A helical minibinder against a carboxymuconolactone decarboxylase-like protein

The surface this binder covers is mostly helical, a patch of aliphatic side chains, alanines and glycines with charged residues around it. It belongs to a bacterial carboxymuconolactone decarboxylase-like domain-containing protein, and the binder is a 76-residue minibinder with four helices. Nothing here was measured at the bench: all structures and effects on binding are computational predictions.

Target sequence: MDEKTDLLICLGAATAANCIPCFDYYFKKASAAGIPAEEVRKAVELACKIKTGSGLVMKNGIRDITGQEWEYEQSGDGKTDYPCCKK

Starting binder: SIEERARDIVEEIFDRQFGPKNRDVFDYMVDIVRESDDPLEGFAILLGVLLAQGPNMEKYREPVRRFLELLREAEQ

Predicted structure:
Amino acid sequence: MDEKTDLLICLGAATAANCIPCFDYYFKKASAAGIPAEEVRKAVELACKIKTGSGLVMKNGIRDITGQEWEYEQSGDGKTDYPCCKK
Amino acid sequence: SIEERARDIVEEIFDRQFGPKNRDVFDYMVDIVRESDDPLEGFAILLGVLLAQGPNMEKYREPVRRFLELLREAEQ
């Protein structure tokens, strides 16, 4: 198995789990392996887009189970601007 | 093809997690992967995202093993 692909899987998982120490560990390994930071950035951007889709599945499942469309009430106003797929 | 086999394995995992009724969302995720520079690597990232969302890693051990074996075959 290519070390690059293994590291990309781990970076995707770290991104989805919101684990900054996990990401830091695998990013350092990716850098040491010579993987360009731009490829890591693209992988993170991809993982963030995919992660948003997973949230939509949960929203649909909740609606199907409860019979109601509920709003996500996490974070509150002004704290939801954390960028996931920004530069 | 290897890419299609990778997609099928990831679809199997997705269906176990979220049910086949959410295939529209899976198709959306696949479209994102296919727009990437390297779709096989994109499926690997997708696999990582799905595993981080799932509550029971033991349940997916066998299809994950098949995916990793597929990646080794692609390296040959």

At the outset, binder helix 3 lays I45 and V49 against the target's A43 to I50 stretch, while binder F18, N22 and V25 gather around target V57. Every swap is in the binder, and each variant is built on and compared with the working design, the best one so far.

N22->Y/E75->L ranks worse than the start. It replaces a small loop residue touching target V57 with a ring and removes an acid near target D2. Easing that repulsion sounds helpful, but the variant cannot be placed reliably, so its contacts offer no explanation.

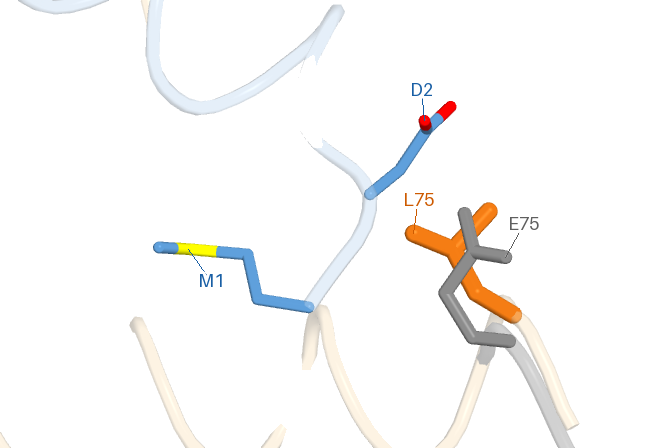
E75->L overlaid on the earlier pose, with the old side chain gray, the new one orange and target M1 and D2 blue. Each close-up shows one of several predicted models, with close polar atoms joined by dashes; the text follows the consensus of the predictions, so the two can differ.

F18->D/D37->T is a poorer predicted binder. An acid replaces the ring covering target V57, and threonine cannot keep the salt bridge to target K42. Either loss could explain why the model finds no settled binding position.

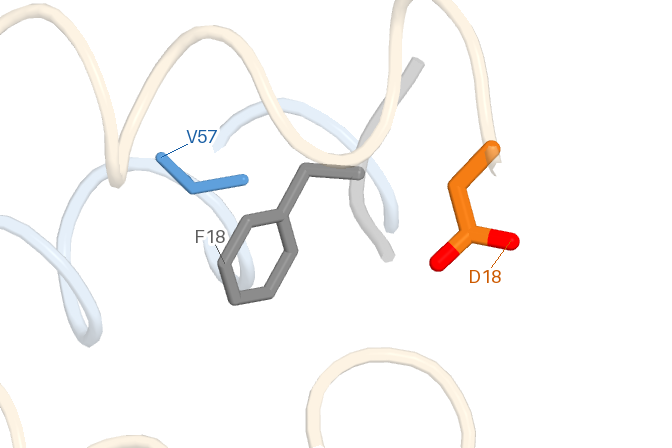
F18->D beside target V57, overlaid on the earlier pose.

With E41->P/E75->D, the modelled interface deteriorates and its geometry becomes uncertain. Proline gives up the salt bridge to target K4 and may disturb binder helix 3, while aspartate retains the negative charge that lay near target D2.

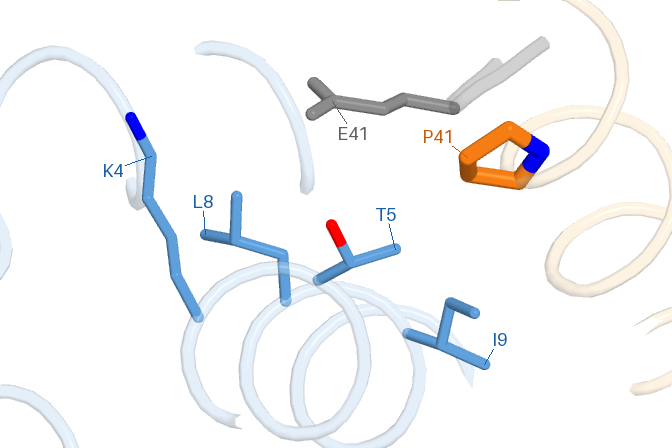
E41->P with target K4, T5, L8 and I9.

Y28->Q/S36->W is predicted to bind worse. The original residues only graze the target, the tyrosine at K49 and G53 and the serine at L46. Tryptophan may be too bulky there, though without a dependable pose I cannot blame either swap.

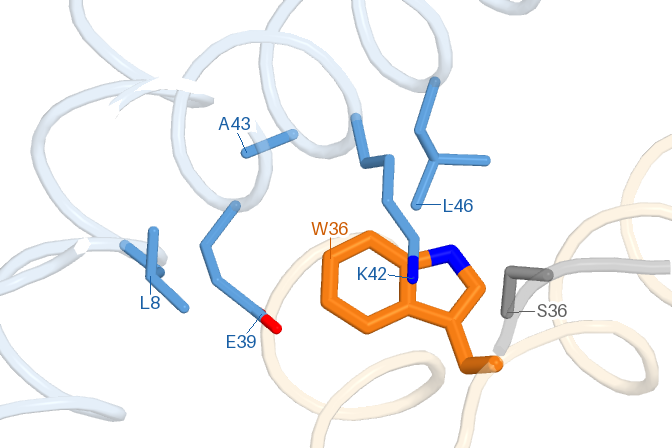
S36->W near target E39, K42, A43 and L46.

F18->Y/R61->E ranks about the same and is not kept. Tyrosine covers target V57 as phenylalanine does, and position 61 makes no lasting target contact with either charge. Elsewhere, binder I32 loses touch with target L46.

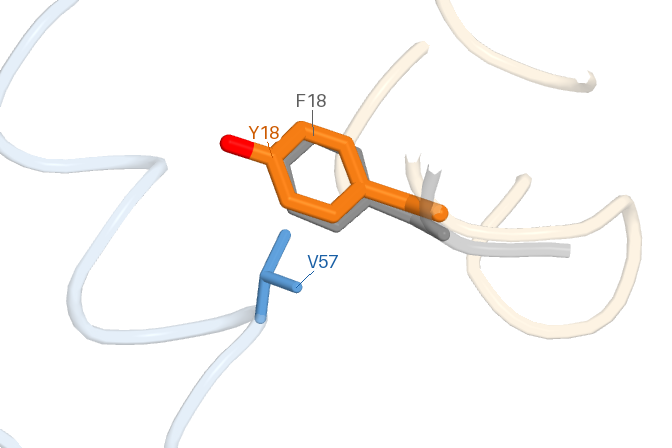
F18->Y beside target V57.

D37->T/I45->S/L68->V ranks worse, with no trustworthy placement. Serine removes the hydrophobic bulk resting on target A43, L46 and A47, a plausible cost. But the bridge to target K42 goes too, and the side chain meeting target M1 is shortened.

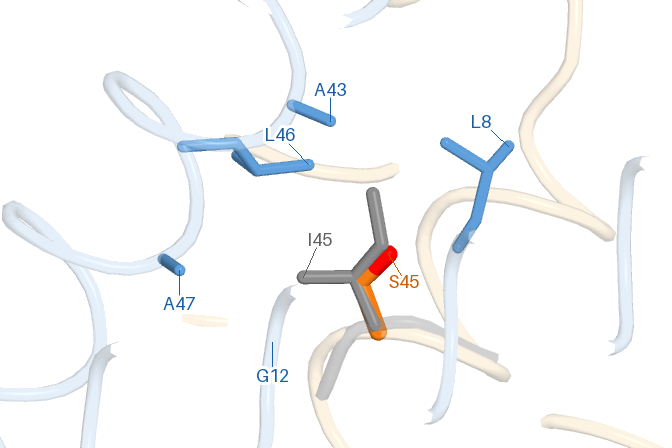
I45->S overlaid on the earlier pose, near target A43, L46 and A47.

With E41->L/L46->M, the modelled interface improves, and this becomes the working design. Binder E41 bridged to target K4 but also sat near the target's acidic E39. Leucine sheds both interactions and keeps the contact with target L8, which probably suits a nonpolar partner. Binder M46 meets target I50 as the leucine did. Binder I45 now reaches target I9 and E75 trades packing against target D2 for a hydrogen bond to its backbone, while L71 leaves target T5. The credit cannot be divided between the swaps.

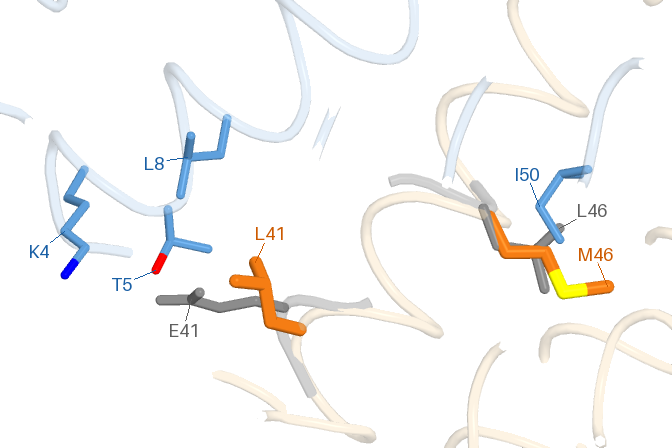
E41->L/L46->M with target K4, T5, L8 and I50.

N22->D/L41->I/L50->N is a far poorer predicted binder. In the working design, N22 touches target V57 and hydrogen-bonds to target N60, and aspartate lacks its donor group. The other swaps put a beta-branched residue by target L8 and a polar one where leucine skimmed target S54. No clear pose emerges to tell these effects apart.

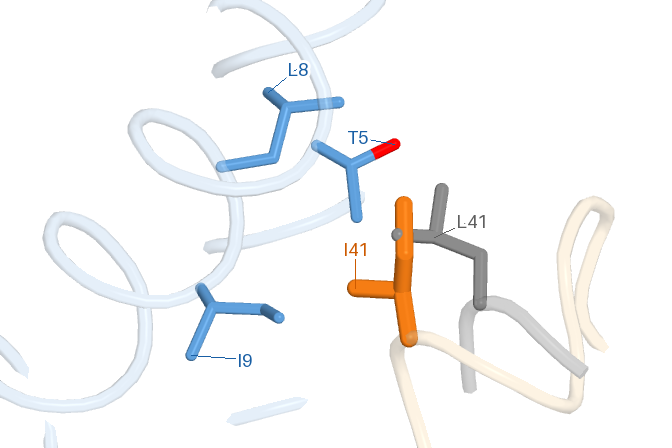
L41->I with target T5, L8 and I9.

N22->Y/G42->I ranks far worse, and its docking is unresolved. The amide that bonds to target N60 is gone. Binder G42 lies just against target L46, so there may also be no room for an isoleucine.

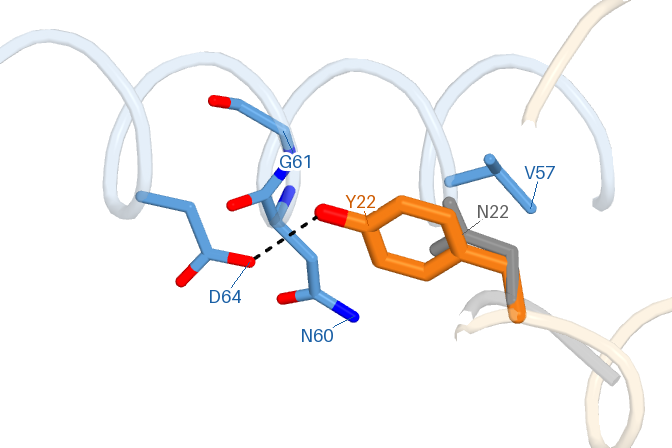
N22->Y with target V57, N60, G61 and D64.

For N22->M/L50->Y, the modelled interface deteriorates sharply. Methionine cannot reproduce the amide's bond to target N60, and a ring at binder position 50 could crowd the area by target S54. Both ideas rest on the old contacts, since the new arrangement is unreliable.

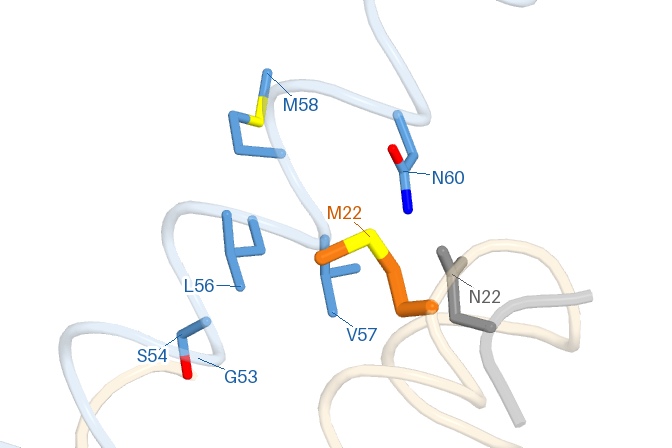
N22->M overlaid on the earlier pose, near target L56, V57 and N60.

N22->H/V49->M/L71->A is predicted to bind much worse and finds no definite seat. Binder V49 fits against target A16, A47 and I50, where a longer methionine may hold the helices apart. Replacing N22 and trimming the leucine that touches target M1 are competing explanations.

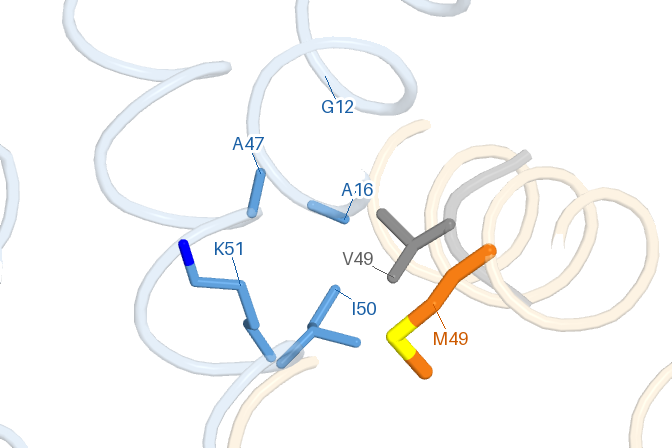
V49->M with target A16, A47, I50 and K51.

V25->E/M29->I/L68->V ranks far worse. Binder V25 and M29 cover target G53, along with V57 and I50 respectively. A glycine lets a partner helix come close and offers no countercharge, so I suspect the glutamate, but the complex is too ill defined to exclude the other swaps.

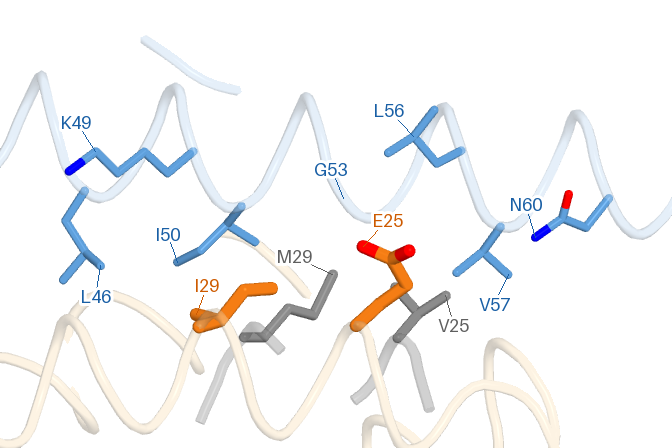
V25->E/M29->I with target I50, G53 and V57.

F18->Y/Q53->L is a better predicted binder, and both swaps are carried forward. Binder Q53 hydrogen-bonded to target S54, whereas leucine lies against target A16 and K51, presumably using the lysine's aliphatic stem. Y18 still covers target V57. Since tyrosine made little difference earlier, leucine is the likelier contributor, although neither was tried alone.

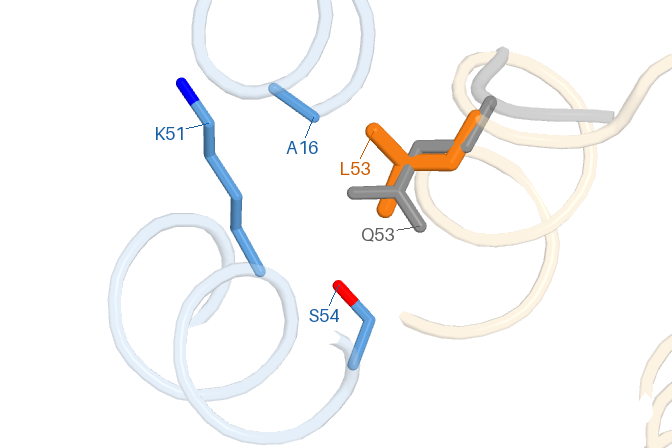
Q53->L with target A16, K51 and S54.

R23->S/S36->M ranks worse and is set aside. Binder M36 gains a contact with target L46, and position 23 has no steady partner before or after. Binder V33, I45 and V49 pick up target L46, L8 and G12 respectively, while L68 loses target M1. These contacts do not readily explain the decline.

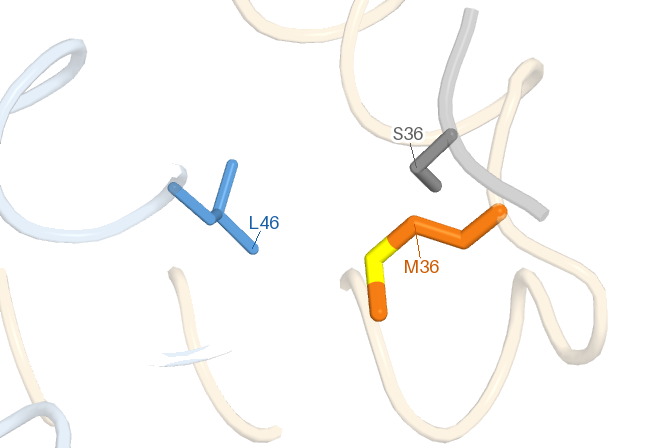
S36->M beside target L46.

I32->A/M57->P is predicted to bind better and becomes the working design. Alanine keeps the contact with target K49 but releases target L46, which binder V33 takes up, and Y18 gains a hydrogen bond to target S54. The smaller side chain may let helix 2 settle differently. Position 57 of the binder has no persistent target contact, so any effect of the proline is probably indirect.

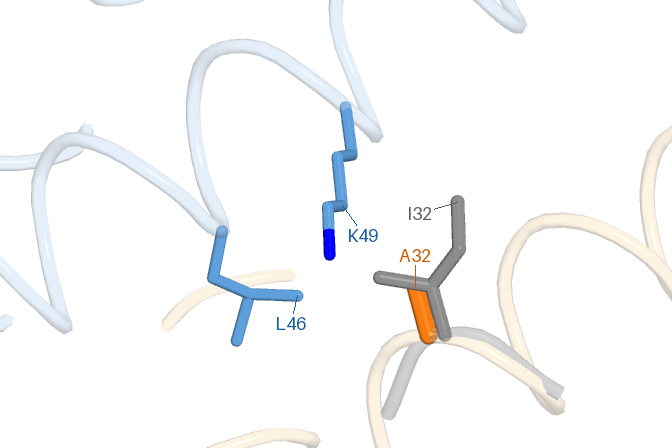
I32->A with target L46 and K49.

N22->R/D37->E/V49->L is a much poorer predicted binder, with no convincing pose. Each swap lengthens a side chain already in contact: the partner of target N60, the acid bridging to target K42, and the valine against target A16, A47 and I50. Any of them might overreach.

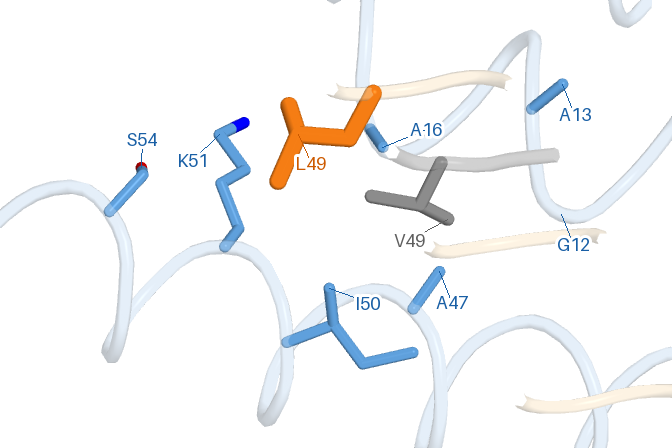
V49->L with target A16, A47, I50 and K51.

With R23->S/S36->M/V49->A, the modelled interface improves, and all three swaps are kept. Binder A49 leaves target A16 and A47 but retains I50, which binder L50 and L53 now also reach. M36 rests on target K42 and L46, I45 adds target L8, and S23 remains without a stable partner. The first two swaps ranked worse as a pair, which points to alanine letting helix 3 sit closer. However, I32->A/M57->P has entered since, so the comparison is imperfect.

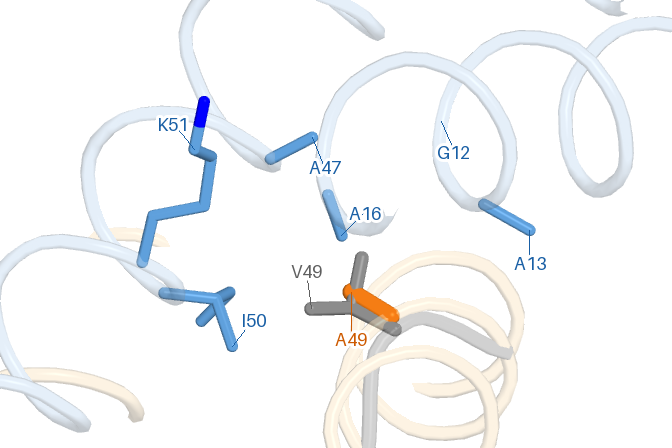
V49->A with target A16, A47, I50 and K51.

This last variant is the best overall, ranking far better than the start with a confidently modelled interface. It carries F18->Y/R23->S/I32->A/S36->M/E41->L/L46->M/V49->A/Q53->L/M57->P.

Final binder: SIEERARDIVEEIFDRQYGPKNSDVFDYMVDAVREMDDPLLGFAIMLGALLALGPNPEKYREPVRRFLELLREAEQ

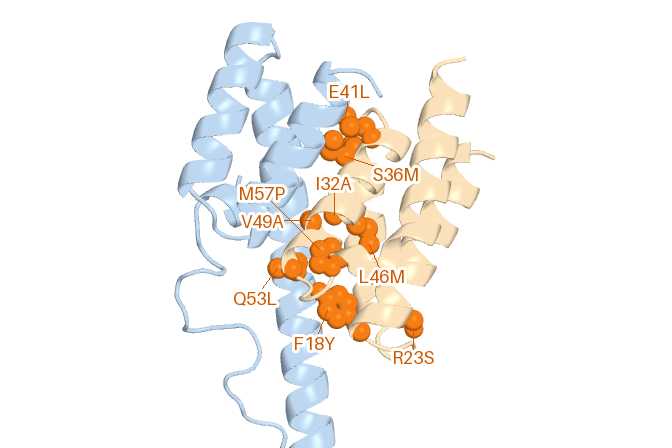
The final complex, with the target pale blue, the binder pale orange and the side chains that differ from the start as orange spheres.

The predictions favor a nonpolar face centered on target I50, supplied by binder M29, M46, A49, L50 and L53. Beside it, binder L41, A44 and I45 cover target L8 and I9, and V33 and M36 meet target L46. Target V57 takes an aromatic residue at binder position 18 and a compact hydrophobe at 25. Small side chains appear useful at binder positions 32 and 49, where alanine may let the neighbors engage.

Around the rim, the favored design keeps polar partners: binder N22 and Y18 for target N60 and S54, and binder K21, E35 and D37 for target D64, K49 and K42. The predictions argue against replacing N22, enlarging G42 or V49, putting acids at binder positions 18 or 25, or making position 45 polar. Each of those swaps came with others, so these cautions are inferred, and the most often repeated is to keep the asparagine at 22.